# Minibinder substitutions against a YjbQ family protein

The target is a YjbQ family protein from Pseudomonadota.

Target sequence: MRQEFFTLELVTNGQKLYEFTENTLHWIDDLNLNNGLLNLSIQHTSASLIVQENADPDVRIDLKNYFNKLVPMDENLYIHKSEGKDDMPAHIKSALTNNQISLSIKDKKLLLGTWQGLYLFEHRTSKHKRKIIHHYFGD

Starting binder: MSPAEELEEAVEEVVRRFPGSREARRLEYAARPALMAYRYGYDLSREEMEAILAELAREIRAFLRENQ

Here is the predicted structure of the unmutated complex.
Amino acid sequence: MRQEFFTLELVTNGQKLYEFTENTLHWIDDLNLNNGLLNLSIQHTSASLIVQENADPDVRIDLKNYFNKLVPMDENLYIHKSEGKDDMPAHIKSALTNNQISLSIKDKKLLLGTWQGLYLFEHRTSKHKRKIIHHYFGD
Amino acid sequence: MSPAEELEEAVEEVVRRFPGSREARRLEYAARPALMAYRYGYDLSREEMEAILAELAREIRAFLRENQ
Repeated sequence: MRQEFFTLELVTNGQKLYEFTENTLHWIDDLNLNNGLLNLSIQHTSASLIVQENADPDVRIDLKNYFNKLVPMDENLYIHKSEGKDDMPAHIKSALTNNQISLSIKDKKLLLGTWQGLYLFEHRTSKHKRKIIHHYFGD
Repeated sequence: MSPAEELEEAVEEVVRRFPGSREARRLEYAARPALMAYRYGYDLSREEMEAILAELAREIRAFLRENQ
């Protein structure tokens, strides 16, 4: 049984979905990972992970705008205020989404649908550095 | 030319000729994931992927003709 670990670091600048699919695919190819499970986990509480369509940027724009309507940056709504207007909304958006993604690798191929991408969903409004742990468990 | 090479050339041309166009950007964004899926080999066969690449190239070429 083989295990491999990789920490991907991404710099974000504002609320957006940041695709990292090719980084993950490159890592799988470089290590010649064959059959197994890949777990992705984010090491933060104010950003999250999502598998989403990567062909139409309007989908990602609509997602961002919808979550901003769902969780407004209105300080009157929250008692946690010490870390800025965007902080408590970012925690809520992270709680409503995923901090992990589980994926299959078969015959050295990550089993994604053609239009699926791997995204970091940044919920804060300023520049941040985010860490995504890749953990392979397989052959 | 292969379907991947045809699509890559079409994308380069549309981006070069229409750098501020929202529609050109959408066509580019559709093409890039398909090329990535083709390069790494997701769940579709090579033939199925090549058909997708060819259709995307055709859509871009139609845009280029309509916007001469």

All structures and binding effects described here are predicted by computation; none are measured.

## Helix 2 and its neighbours

The first variant changes A to R at binder position 30, in helix 2, and the modelled interface improves greatly. Like the alanine, R30 only grazes target A55 and W115, so its own contacts do not explain the gain. Elsewhere, binder Y40 gains a hydrogen bond to target E22 and contact with D29, and binder D43 forms a backbone hydrogen bond with target L112, while binder R22 loses its salt bridge to D58. The binder may be settling slightly differently. R30 is carried forward.

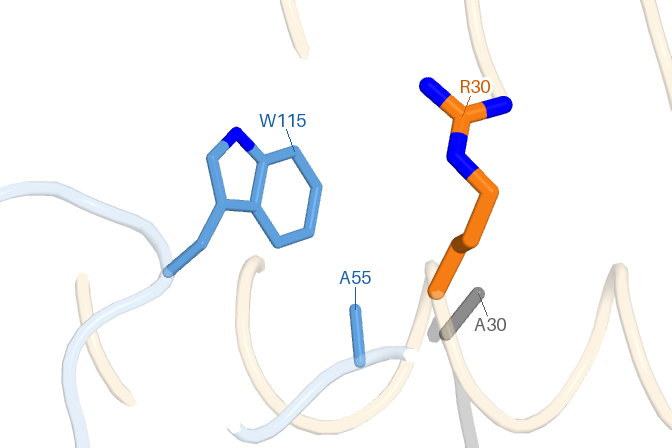
A to R at position 30 near target A55 and W115, with the old side chain gray, the new one orange and target residues blue. Here and below, any dashes link polar atoms that lie close in one sampled model; the text counts only contacts that most of the models share.

Next come three substitutions in helix 2: P to A at position 33, M to D at 36 and R to Q at 39. The modelled interface deteriorates sharply, leaving no reliable binding arrangement. In the running best, P33 rests on target N54 and W115, M36 covers T21, E22 and L25, and R39 forms a salt bridge with E22. Removing that positive charge while adding a negative one near E22 is plausibly costly, though the effects cannot be separated.

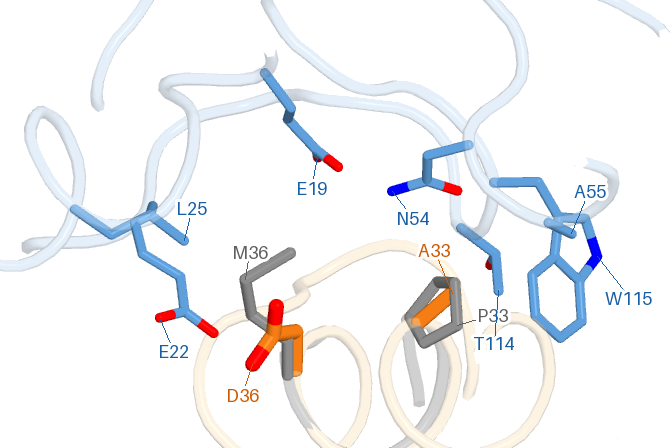
M to D at position 36 and P to A at 33, with target E22, L25, N54 and W115.

Another variant combines Y to D at position 29 and P to R at 33, in helix 2, with L to Y at 44, in the following loop. Against the running best, the modelled interface deteriorates severely, and the binder's placement becomes uncertain. Y29 had lain against target P57, P33 against N54 and W115, and L44 lightly against T114. A long, charged arginine may be a poor substitute for a compact proline beside the tryptophan ring.

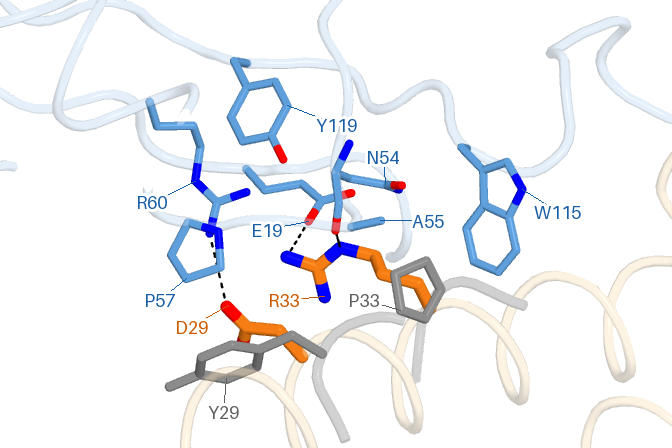
P to R at position 33 and Y to D at 29, with target N54, P57 and W115.

With Y to K at position 29, M to Y at 36 and D to Y at loop position 43, the modelled interface deteriorates greatly. No dependable complex emerges. The original residues met target P57, the T21/E22/L25 patch and the L112 backbone, respectively. A rigid ring may not fit where flexible M36 did, but any of the three could be responsible.

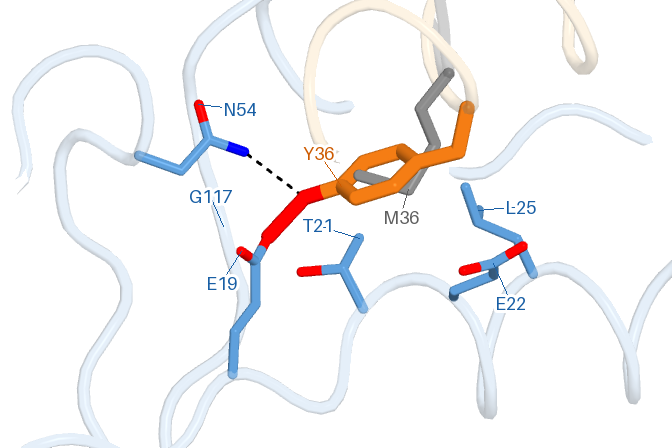
M to Y at position 36, with target T21, E22 and L25.

Changing Y to L at position 29, A to L at 37 and, in helix 3, I to Y at 52 brings a large deterioration in the modelled interface. The binder has no trustworthy position. Besides altering the contact with target P57, this variant enlarges A37, which sits against T114, and I52, which skims T114 and W115. Crowding there is one possible cause.

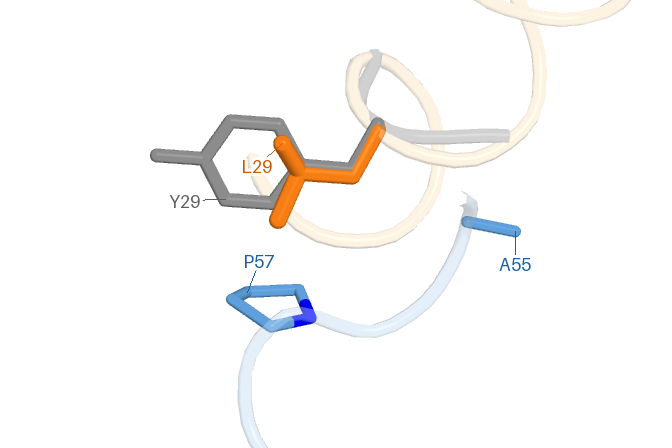
Y to L at position 29 near target A55 and P57, with the variant laid onto the earlier design's pose.

When A to M at position 37 is tried alone, the modelled interface deteriorates substantially. The methionine keeps the helix 2 contact with target T114 and reaches W115, and binder Y42 gains a hydrogen bond to the Q116 backbone. However, binder M49 leaves T114, and Y40 loses its hydrogen bond to E22. The longer side chain seems to disturb its neighbours, suggesting that this site suits a small residue.

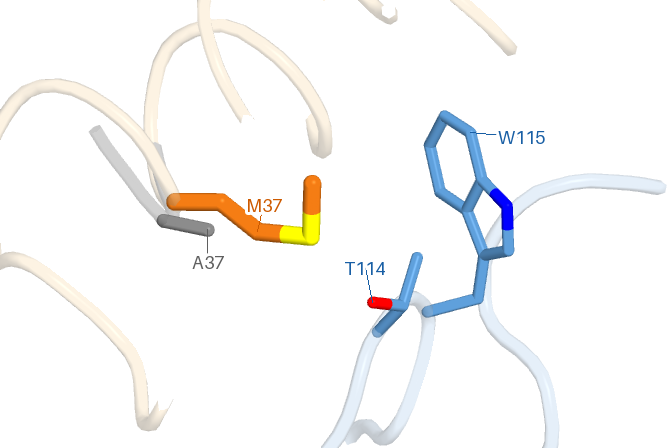
A to M at position 37, with target T114 and W115.

The next variant changes R to L at position 30, P to Y at 33 and Y to H at 40, all along helix 2. Its modelled interface deteriorates steeply, with no credible docking. R30 had brushed target A55 and W115, and P33 had met N54 and W115. Y40 had hydrogen-bonded to E22 and H26 while leaning on L25 and D29. The shorter histidine may not span that site, and tyrosine may be too bulky at 33.

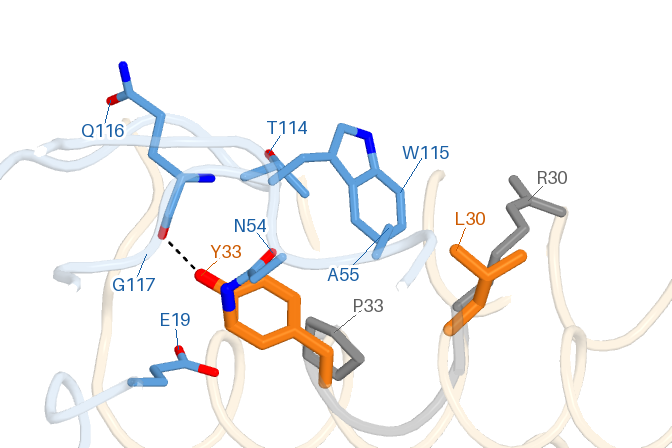
P to Y at position 33 and R to L at 30, with target N54, A55 and W115.

## The connecting loop and flanking helices

In the binder's loop, G to Y at position 41, D to Y at 43 and L to N at 44 together make the modelled interface deteriorate greatly. The complex is no longer predicted with confidence. G41 had lain just within reach of target K109 and L110, D43 had bonded to the L112 backbone, and L44 had grazed T114. Glycine and aspartate tolerate unusual backbone angles, so tyrosines might distort this turn.

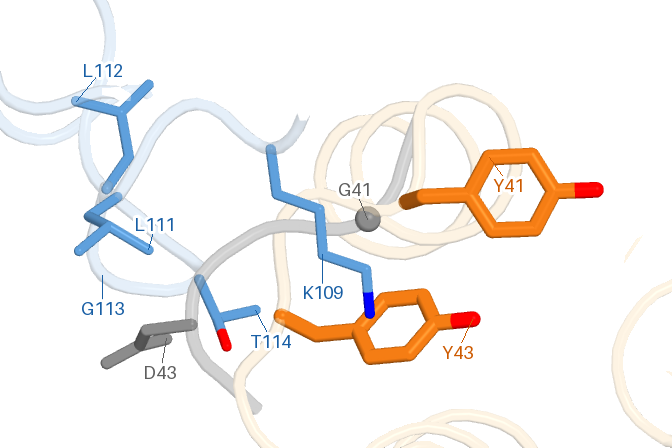
D to Y at position 43 and G to Y at 41 near target K109, L112 and T114, with the variant laid onto the earlier design's pose.

A variant with R to S at position 30, Y to P at 42 and D to A at 43 shows a severe deterioration of the modelled interface. Where it would sit is unclear. It gives up R30 in helix 2 and the loop ring that covered target L25 and L112. Proline also restricts the backbone, possibly disrupting the neighbouring hydrogen bond from position 43 to L112.

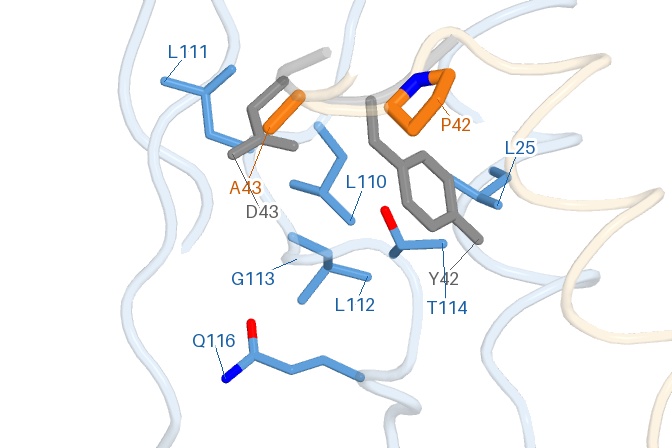
Y to P at position 42 and D to A at 43, with target L25, L112 and T114.

Y to K at position 40 is then paired with two helix 3 substitutions, M to S at 49 and L to I at 56. The modelled interface deteriorates heavily, and no convincing arrangement remains. Y40 had engaged target E22, L25, H26 and D29, M49 had rested on T114, and L56 had just reached W115. Lysine could complement the acidic residues, but losing both the aromatic ring and methionine's nonpolar surface may outweigh that.

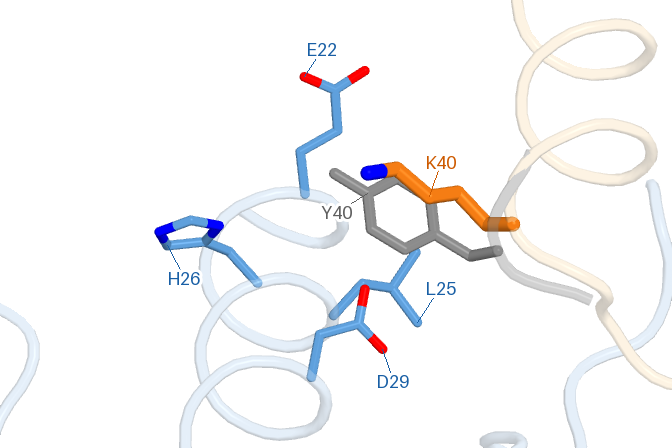
Y to K at position 40, with target E22, L25, H26 and D29.

With E to R at position 8, Y to A at 29 and D to G at 43, the modelled interface improves. Position 8, in helix 1, has no lasting target contact before or after. A29 still meets target P57, and G43 keeps the backbone hydrogen bond to L112, so neither contact requires the original side chain. Binder R32 gains a salt bridge with target E19, P33 adds contact with A55, and Y42 adds G113. Smaller residues may allow a closer fit, although no substitution can be credited alone. All three join the running best.

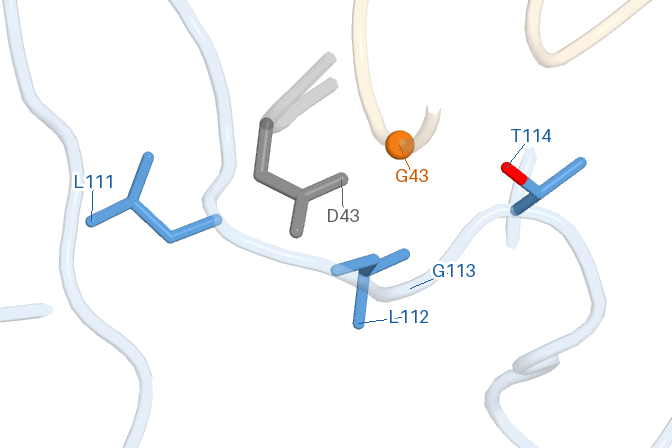
D to G at position 43, with target L111, L112, G113 and T114.

## Side chains on helices 2 and 3

After M to L at position 36, the modelled interface is essentially unchanged. Leucine covers the same target residues, T21, E22 and L25, although binder Y40 slips off E22. A nonpolar, aliphatic side chain of similar size appears sufficient at this helix 2 site. The running best keeps M36.

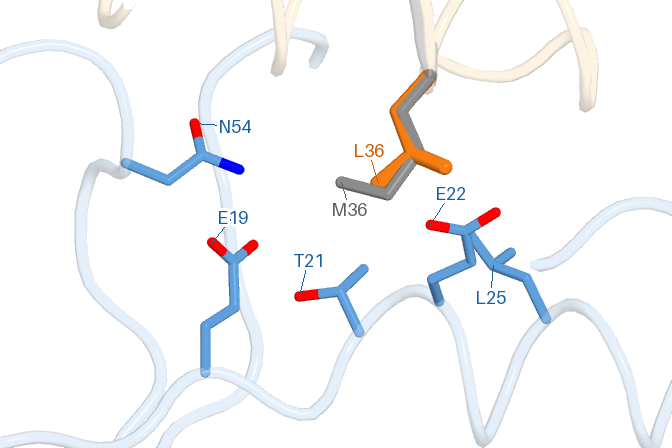
M to L at position 36, with target T21, E22 and L25.

A to V at position 51, in helix 3, leaves the modelled interface about the same. Neither residue makes sustained contact with the target, which probably explains the indifference. A51 stays.

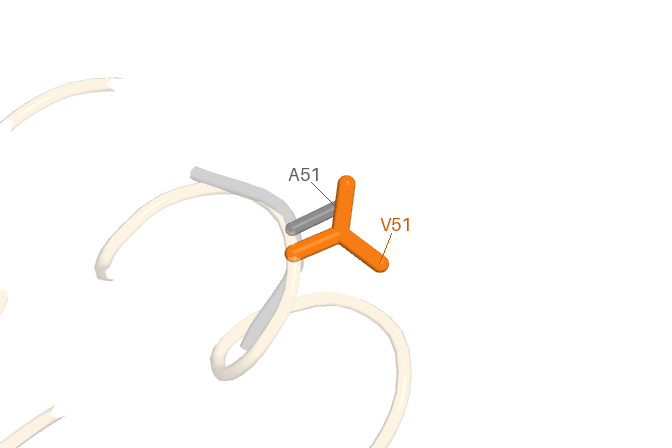
A to V at position 51, with no target residue close enough to be drawn.

## Contacts around target L112 and W115

Combining G to K at position 41 and Y to L at 42, in the loop, with I to L at 52 makes the modelled interface deteriorate. K41 touches target K109 more fully than glycine did, bringing like charges together. L42 retains L25 and gains L110 and a backbone hydrogen bond to T114, but loses the tyrosine's packing against L112, G113 and T114. L52 meets W115 as isoleucine did. Repulsion or the missing ring could account for the decline.

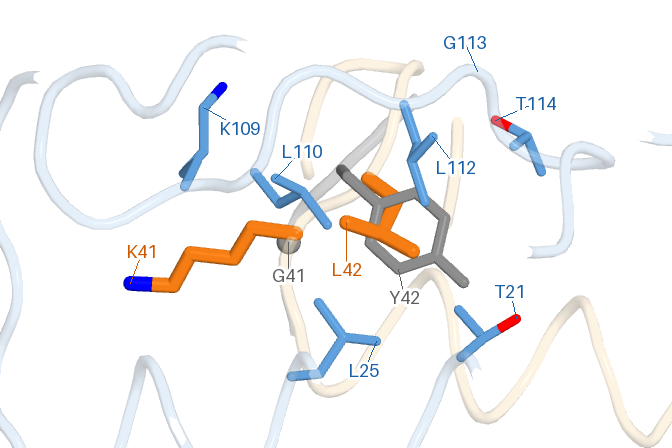
Y to L at position 42 and G to K at 41, with target L25, K109, L112 and T114.

On changing A to K at position 34, in helix 2, the modelled interface deteriorates sharply. Lysine still touches target W115, but binder P33 loses that residue, and both A37 and Y42 lose T114. The long side chain probably wedges apart surfaces that alanine lets meet.

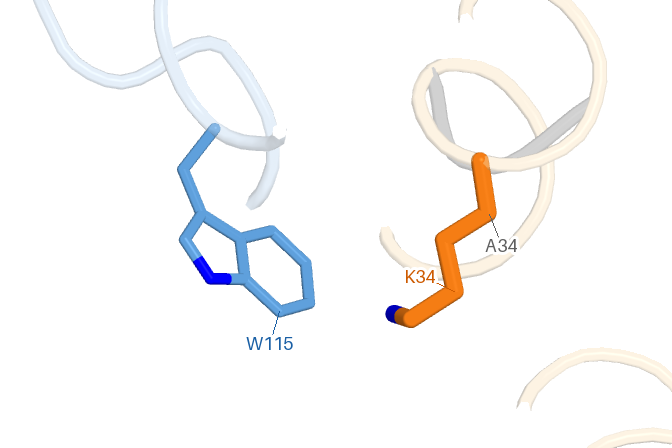
A to K at position 34, with target W115.

A variant carrying A to F at position 29, R to M at 30 and G to V at 43 produces a large deterioration in the modelled interface. In helix 2, F29 stays on target P57, and M30 presses on W115 more than arginine did. In the loop, V43 contacts L111 but lacks the backbone hydrogen bond to L112, and binder L44 loses its own to T114. Branched valine may force an unsuitable loop shape, though it is not tested alone.

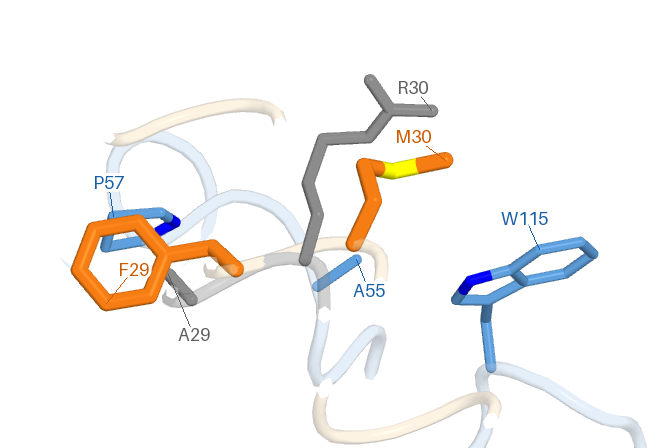
A to F at position 29 and R to M at 30, with target A55, P57 and W115.

## What the target wants from a binder

The overall best design carries E to R at position 8, Y to A at 29, A to R at 30 and D to G at 43. Its modelled interface is confidently predicted and greatly improved over the start.

Final binder: MSPAEELREAVEEVVRRFPGSREARRLEARARPALMAYRYGYGLSREEMEAILAELAREIRAFLRENQ

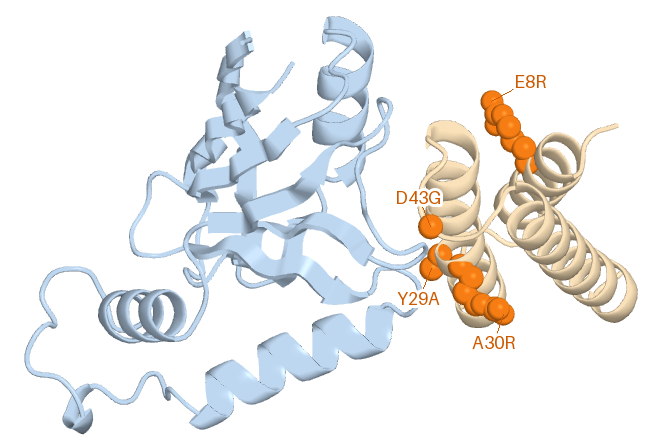
The whole final complex, with the target pale blue, the binder pale orange and side chains that differ from the start as orange spheres.

The predictions favor a helix 2 that approaches target T114 and W115 closely. Alanine suits binder positions 34 and 37, where lysine and methionine, respectively, are each damaging alone. Compact P33 sits beside them, and M49 and I52 add nonpolar contact from helix 3. Methionine or leucine serves at 36, while Y40 and Y42 cover target L25 and its surroundings.

The favored design also pairs binder R26, R32 and R39 with target D58, E19 and E22, respectively. Arginine at 30 brings a large predicted gain despite little direct contact, and alanine is enough at 29, against target P57.

In the loop, the predictions favor glycine at 41 and 43, with backbone hydrogen bonds from binder positions 43 and 44 to target L112 and T114. They argue against bulk at those glycines, replacing P33 or either tyrosine, and negative charge at 36, though these cautions rest on combined substitutions.